# Designing a nanobody against a Kurthia zopfii post-transcriptional regulator

The target is a post-transcriptional regulator from Kurthia zopfii, or possibly one domain of it.

Target sequence: MVNFESLFREVHSVLQMKTKDFENQGVRNITEETVWQYLLEKKWKDHDEEDLRMYKIVSDIFSLSKDQIVVYQQQGKVIDDAPIIELNADEIAALLEE

Starting nanobody, numbered sequentially: QVQLVESGGGLVQPGGSLRLSCAASGIIFGLYPVGWYRQAPGKQRELVARSLIFSPPDYADSVKGRFTISRDNDKSTVYLQMNSLKPEDTAVYYCNILRYRNGRLYPDDSWGQGTQVTVSS

Predicted starting complex, target first:
Amino acid sequence: MVNFESLFREVHSVLQMKTKDFENQGVRNITEETVWQYLLEKKWKDHDEEDLRMYKIVSDIFSLSKDQIVVYQQQGKVIDDAPIIELNADEIAALLEE
Amino acid sequence: QVQLVESGGGLVQPGGSLRLSCAASGIIFGLYPVGWYRQAPGKQRELVARSLIFSPPDYADSVKGRFTISRDNDKSTVYLQMNSLKPEDTAVYYCNILRYRNGRLYPDDSWGQGTQVTVSS
């Protein structure tokens, strides 16, 4: 059985390093959460426990490109960068479902 | 495939406590946020608490200060400690992993059977 604390501790330093690398490349508002969120949503959405191993996780973190993360952030930021108008919850949900 | 088993429900008096368990198999449990939900008769299923990866847990206002979510990473189990229970907390409680979709968290499409919590004098 894979233990979350052990798994996360071992990859956490790699995440921190990758996040710092993105910051140095000029990626704005990048966090470990953003990188992890991308991997879970885009790279690993269909993986089972058996398919994810330490080396695969580390490899996927290292291979993530600036272009991939910037496009991902922009998908989430379209709502935040919209003109200053108040939107209700239904309007916000519709914009996010694209 | 994700299989989640809820347990720990029961009948308690108002002011009582219960601890619910959410055990997972077939997934790296620690990779995903986990949410506890509840559904009272005639009502929609509502979020109660979330165990997040890089942020502190969050709670619905109706349970804040009374319920605590926690993880036991060695057992791939998420707990919901429920204290100061009220009749309004009567519901079937469900847990689920949360998946990202367009930067927002949603429960997985599959639900377990849940565990009944009944608060009655």
């Amino acid at each position: 059985m894979v233990n979350f604390e052990s798994l996360f501790r071992e990859v956490h330093s790699v995440l921190q390093m990758k996040t710092k690398d993105f910051e140095n490349q000029g990626v704005r508002n990048i966090t470990e959460e953003t990188v992890w969120q991308y991997l879970l949503e885009k790279k690993w959405k269909d993986h089972d426990e058996e398919d994810l191993r330490m080396y695969k996780i580390v490899s996927d973190i290292f291979s993530l490109s600036k272009d991939q993360i910037v496009v991902y952030q922009q998908q989430g930021k379209v709502i935040d960068d919209a003109p200053i108008i108040e939107l209700n919850a239904d309007e916000i949900a519709a914009l996010l479902e694209e | 495939q994700v299989q989640l088993v809820e347990s720990g429900g029961g009948l308690v008096q108002p002011g009582g406590s219960l601890r619910l368990s959410c055990a997972a198999s077939g997934i790296i449990f620690g990779l995903y946020p986990v949410g506890w939900y509840r559904q009272a008769p005639g009502k929609q299923r509502e979020l109660v608490a979330r165990s997040l990866i890089f942020s502190p847990p969050d709670y619905a206002d109706s349970v804040k200060g009374r319920f605590t979510i926690s993880r036991d990473n060695d057992k791939s189990t998420v707990y919901l400690q429920m204290n100061s229970l009220k009749p309004e907390d009567t519901a079937v409680y469900y847990c689920n992993i949360l998946r990202y979709r367009n930067g927002r968290l949603y429960p997985d499409d599959s639900w377990g059977q849940g565990t009944q919590v009944t608060v009655s004098s």

Every structure and outcome here comes from computation, with no laboratory measurement behind it.

## The three binding loops

Do I53V and G103L bring about stronger predicted binding than the starting design's? In CDR2, I53 rests against the target's F4 and W36, while G103 in CDR3 grazes Q37, E41 and Y72. No, the prediction is much the same, so the start remains the working design. V53 trades F4 for F8, and L103 reaches Y72 and G76, its backbone hydrogen-bonding to E41.

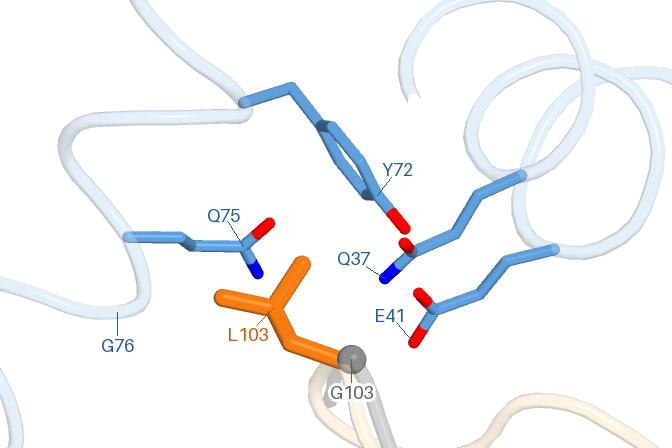
G103L near the target's Q37, E41 and Y72, with the old side chain gray, the new one orange and target residues blue. Only one of the repeated predictions is pictured each time, with dashes for its possible hydrogen bonds; the text counts only contacts that most of the models share.

Do L31Y and G103V improve predicted binding? L31 in CDR1 touches the target's L7 and W36, with a backbone hydrogen bond to W36; G103 makes only glancing contact. No, the pair is roughly neutral and is dropped. Y31 adds a hydrogen bond to the backbone of target L52, and V103 meets Y72, Q75 and G76. Extra contacts need not raise the prediction.

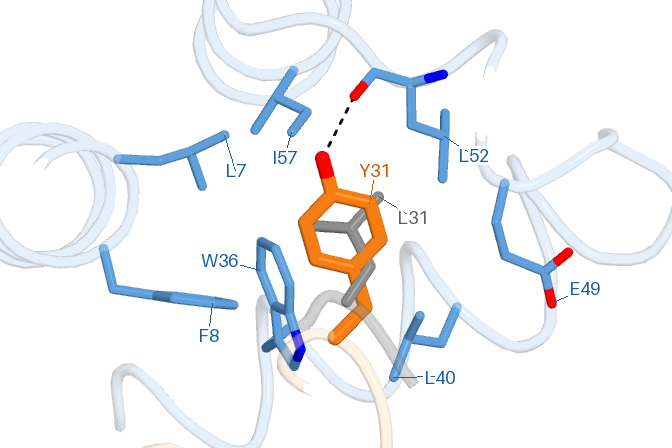
L31Y among the target's L7, F8, W36 and L52.

If CDR1 carried G26A and I28L, would modelled binding get stronger? G26 has no steady partner, and I28 lies against the target's E49 and L52. No, it would stay about the same, and neither is kept. A26 only brushes E50, while leucine, as bulky and greasy as isoleucine, keeps the same neighbors.

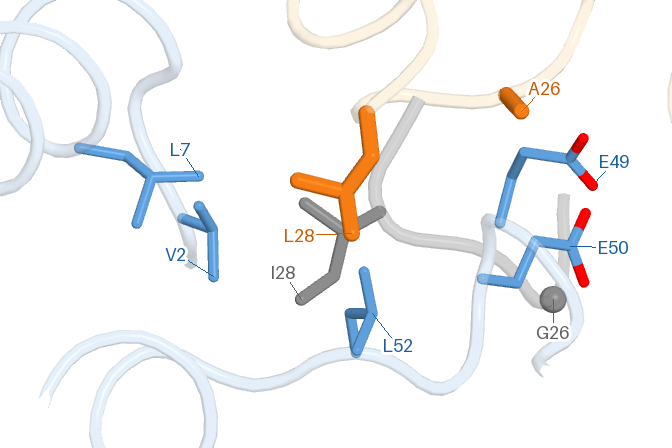
I28L and G26A near the target's E49, E50 and L52.

Do G30A and R104V make a better or a worse binder? G30 in CDR1 skims the target's F4, and R104 in CDR3 has no consistent contact. Neither: predicted binding stays comparable, and the working design stands. The methyl of A30 meets F4 and F8, perhaps too small an addition to matter, and V104 finds no steady partner.

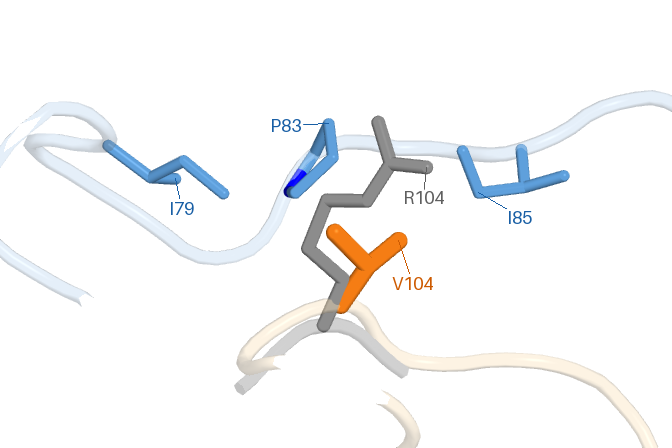
R104V near the target's I79, P83 and I85, with the old binder laid onto the new pose.

Does I27N, which replaces a CDR1 residue just brushing the target's E49, hold on as well as before? Yes, just as well in the model, so nothing is adopted. N27 grazes F4 instead. A position this loosely engaged seems to accept either a greasy or a polar side chain.

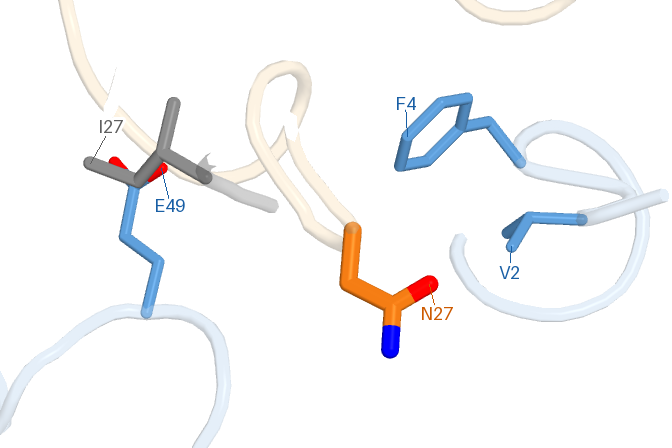
I27N near the target's V2, F4 and E49, with the old binder laid onto the new pose.

Do G30N and L52Y bring about stronger binding? G30 only skims the target's F4, and the nanobody's L52, in CDR2, has no steady contact. Yes, stronger binding is predicted, and this becomes the working design. N30 settles against F4 and Y52 against E33. As the pose shifts, the backbone of binder residues 53 to 55 hydrogen-bonds to E33, whose carboxylate suits backbone NH groups. Those bonds also appear in neutral trials, however, and neither substitution can be credited alone.

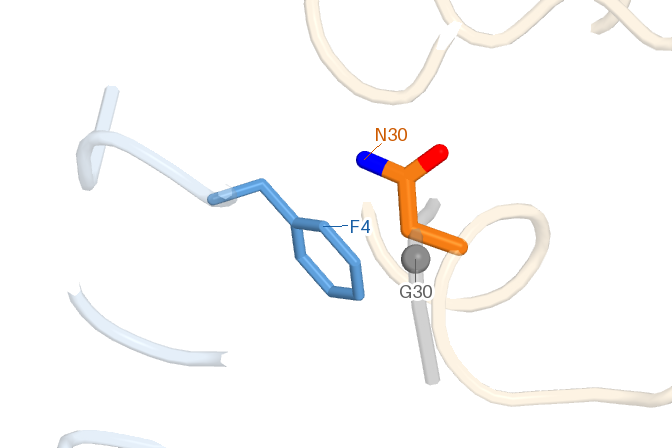
G30N beside the target's F4.

## The target's helical face, from F4 to E41

Do N30F and Y100H improve predicted binding? N30 touches the target's F4, and Y100 in CDR3 lies across Q37, L40 and E41. No, the result is roughly neutral, and both are set aside. F30 spreads over F4, L7, F8, V11 and W36, while the smaller H100 loses L40. A gain and a loss may be cancelling.

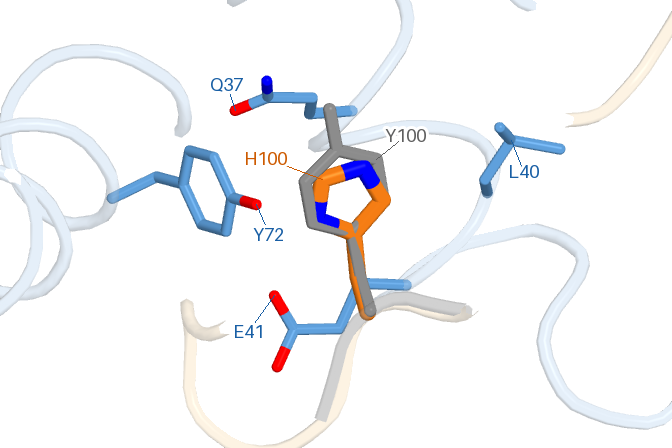
Y100H by the target's Q37, L40 and E41, with the old binder laid onto the new pose.

If the binder carried F54W and Y100R, would it bind more strongly? F54 in CDR2 nestles among the target's F8, H12, L15, E32, E33 and W36, and Y100 covers Q37, L40 and E41. No, predicted binding would stay about the same, so the working design stands. W54 keeps those neighbors and adds V11, suggesting room for a larger aromatic ring. R100 gives up L40 but hydrogen-bonds to Y72.

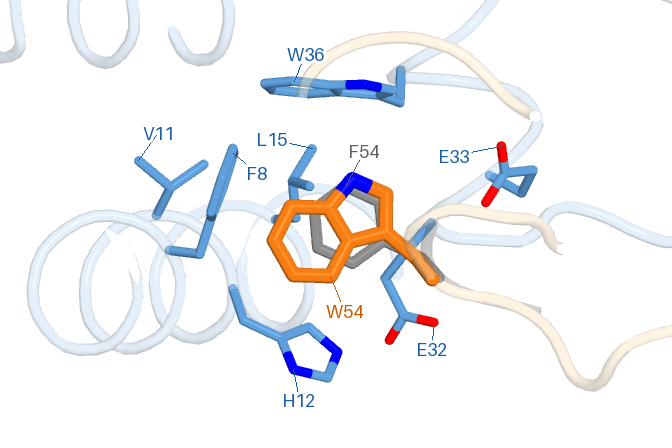
F54W among the target's F8, L15 and W36, with the old binder laid onto the new pose.

Do F54L and R101V make a better or a worse binder? F54 occupies the pocket by the target's F8 and W36, while R101 in CDR3 only grazes E41. A worse one is predicted, and the pair is dropped. The model cannot place this variant reliably. Losing the well-embedded ring is the likelier cause, though the trial does not separate the two.

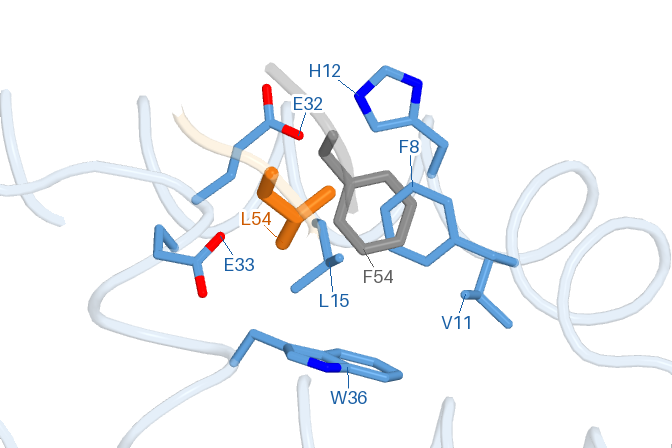
F54L with the target's F8, V11, L15 and W36.

Does the Y52K and S55H variant hold on as well as before? Both original CDR2 residues touch the target's E33, and the S55 backbone hydrogen-bonds to it. No, it is predicted to hold on less well and is discarded. No dependable pose emerges. Lysine might seem a natural partner for glutamate, but either substitution could disturb the loop's fit around E33.

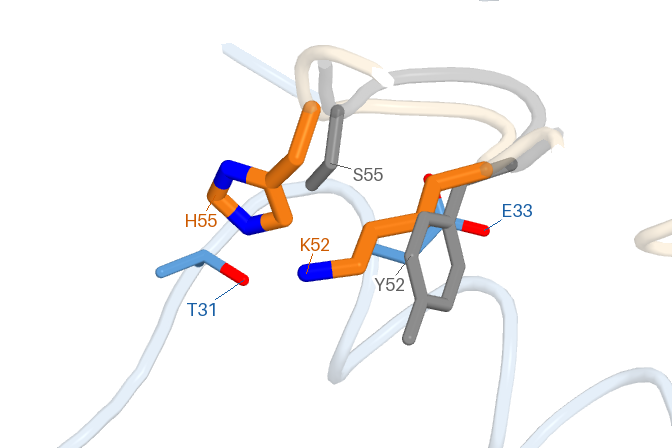
S55H and Y52K near the target's T31 and E33, with the variant laid onto the earlier design's pose.

Do Y52F and F54V bring about stronger binding? Y52 leans on the target's E33, and F54 fills the neighboring pocket. No, predicted binding weakens sharply, and neither is kept. The placement is too uncertain to read contacts from. Position 52 loses only a hydroxyl while position 54 loses a whole ring, making the latter the stronger suspect.

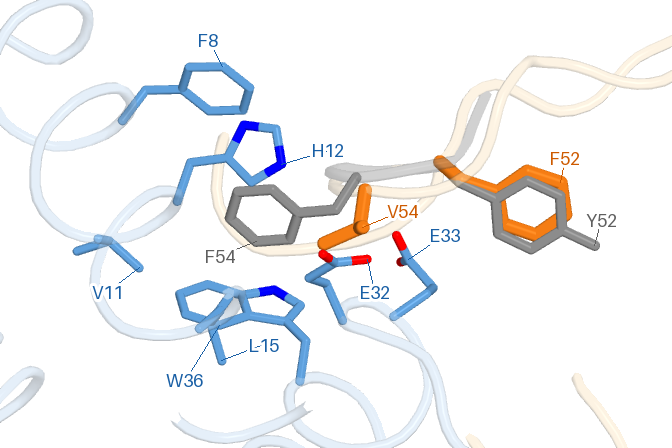
F54V and Y52F near the target's F8, E33 and W36, with the variant laid onto the earlier design's pose.

## Around the target's W36 and E41

Does L31Y alone improve binding? In the working design, L31 touches the target's W36 and hydrogen-bonds to it through the backbone. Yes, the prediction improves, and Y31 joins the working design. It keeps that bond, reaches F4, F8, E49 and L52, and hydrogen-bonds to the backbone of target L52. A ring with a polar tip plausibly suits this aromatic patch. Its earlier neutral showing came with G103V and without N30 and Y52, so context seems to matter.

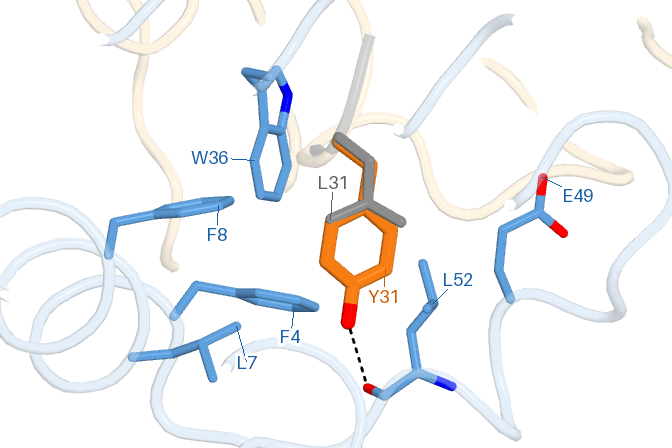
L31Y among the target's F4, F8, W36 and L52, with the old binder laid onto the new pose.

If the binder carried R101N, at a position that just brushes the target's E41, would binding get stronger? No, it is expected to stay about the same, and R101 stays. N101 grazes E41 too, so the positive charge apparently contributes little.

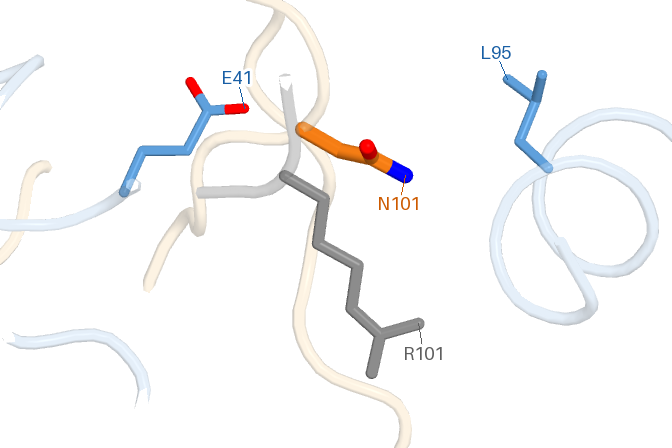
R101N near the target's E41 and L95.

Do F54V and N102Y make a better or a worse binder? F54 sits in its pocket beside the target's W36, while N102 in CDR3 touches I79 and makes a backbone hydrogen bond to E41. A much worse one is predicted, so both are rejected. With no trustworthy pose, the effect of N102Y cannot be told apart from the loss of the ring.

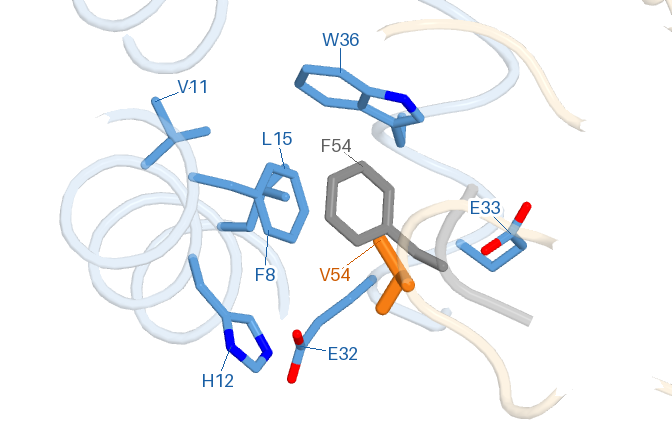
F54V with the target's F8, L15, E33 and W36.

## CDR3 and the pocket between F8 and W36

Does the R99K and L105E variant hold on as well as before? Neither original CDR3 residue has steady contact with the target. Yes, and even better by prediction, so both enter the working design. K99 and E105 also lack steady partners. The pose shifts, bringing the binder's I27 onto target F4 while I28 and N30 lose some contacts, but this does not explain the gain.

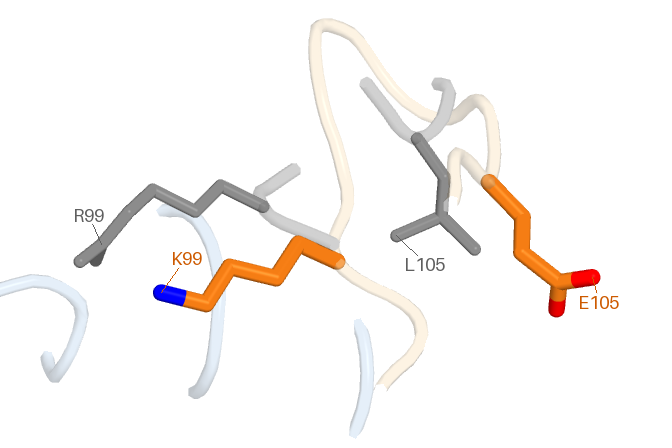
R99K and L105E, with no target residue close enough to be drawn.

Do F54I and Y100P bring about stronger binding? F54 contacts the target's F8, W36 and their neighbors, and Y100 covers Q37, L40 and E41. No, predicted binding falls steeply, and the pair is dropped. The model finds no reliable arrangement. Isoleucine may underfill the pocket, and proline could distort CDR3.

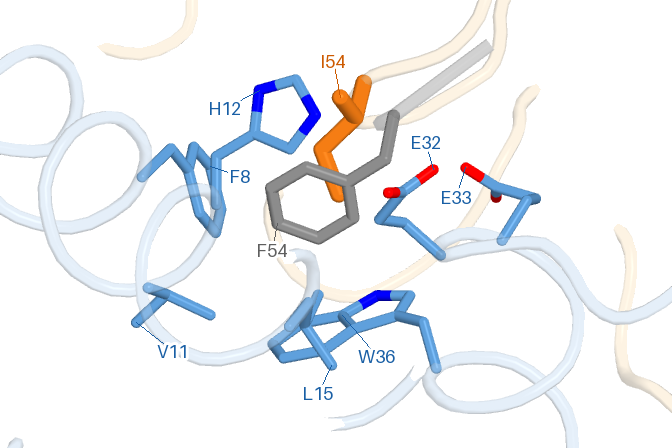
F54I among the target's F8, L15 and W36, with the variant laid onto the earlier design's pose.

Does F54V alone improve binding? The F54 ring is surrounded by the target's F8, V11, H12, L15, E32, E33 and W36. No, it makes predicted binding far worse, and F54 stays. Again no convincing pose forms, and here a single substitution is responsible. Valine is hydrophobic but probably too short to fill the pocket.

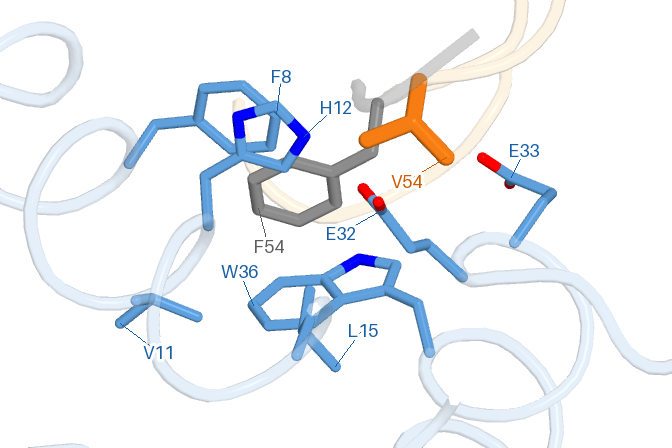
F54V with the target's F8, V11, H12, L15 and W36.

## What this target wants from a binder

The best design carries G30N, L31Y, L52Y, R99K and L105E. Its predicted binding is far better than the start's, with moderate confidence in the modelled interface.

Final sequence: QVQLVESGGGLVQPGGSLRLSCAASGIIFNYYPVGWYRQAPGKQRELVARSYIFSPPDYADSVKGRFTISRDNDKSTVYLQMNSLKPEDTAVYYCNILKYRNGREYPDDSWGQGTQVTVSS

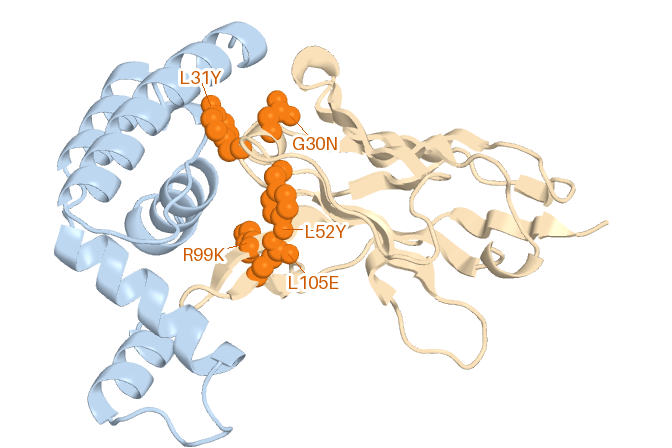
The final complex, with the target pale blue, the binder pale orange and side chains that differ from the start as orange spheres.

The predictions favor a large aromatic at binder position 54, between the target's F8, L15 and W36. Phenylalanine fits, and tryptophan is tolerated alongside Y100R. They also favor tyrosine at 31 against F4, F8 and W36, in a design that already has N30 by F4 and Y52 by E33.

The modelled polar anchors are largely backbone: binder residues 53 to 55 bond to the target's E33, and 102 and 103 to E41. Nearby, Y100 covers L40, though variants with histidine or arginine there stay comparable, and R104 forms a salt bridge with the target's D80. K99 and E105 are favored as a pair, for unclear reasons.

Above all, the predictions argue against smaller aliphatic residues at 54, since every variant carrying one fares worse. They also disfavor pairing K52 with H55, and give no reward for the larger hydrophobic side chains tried at 103.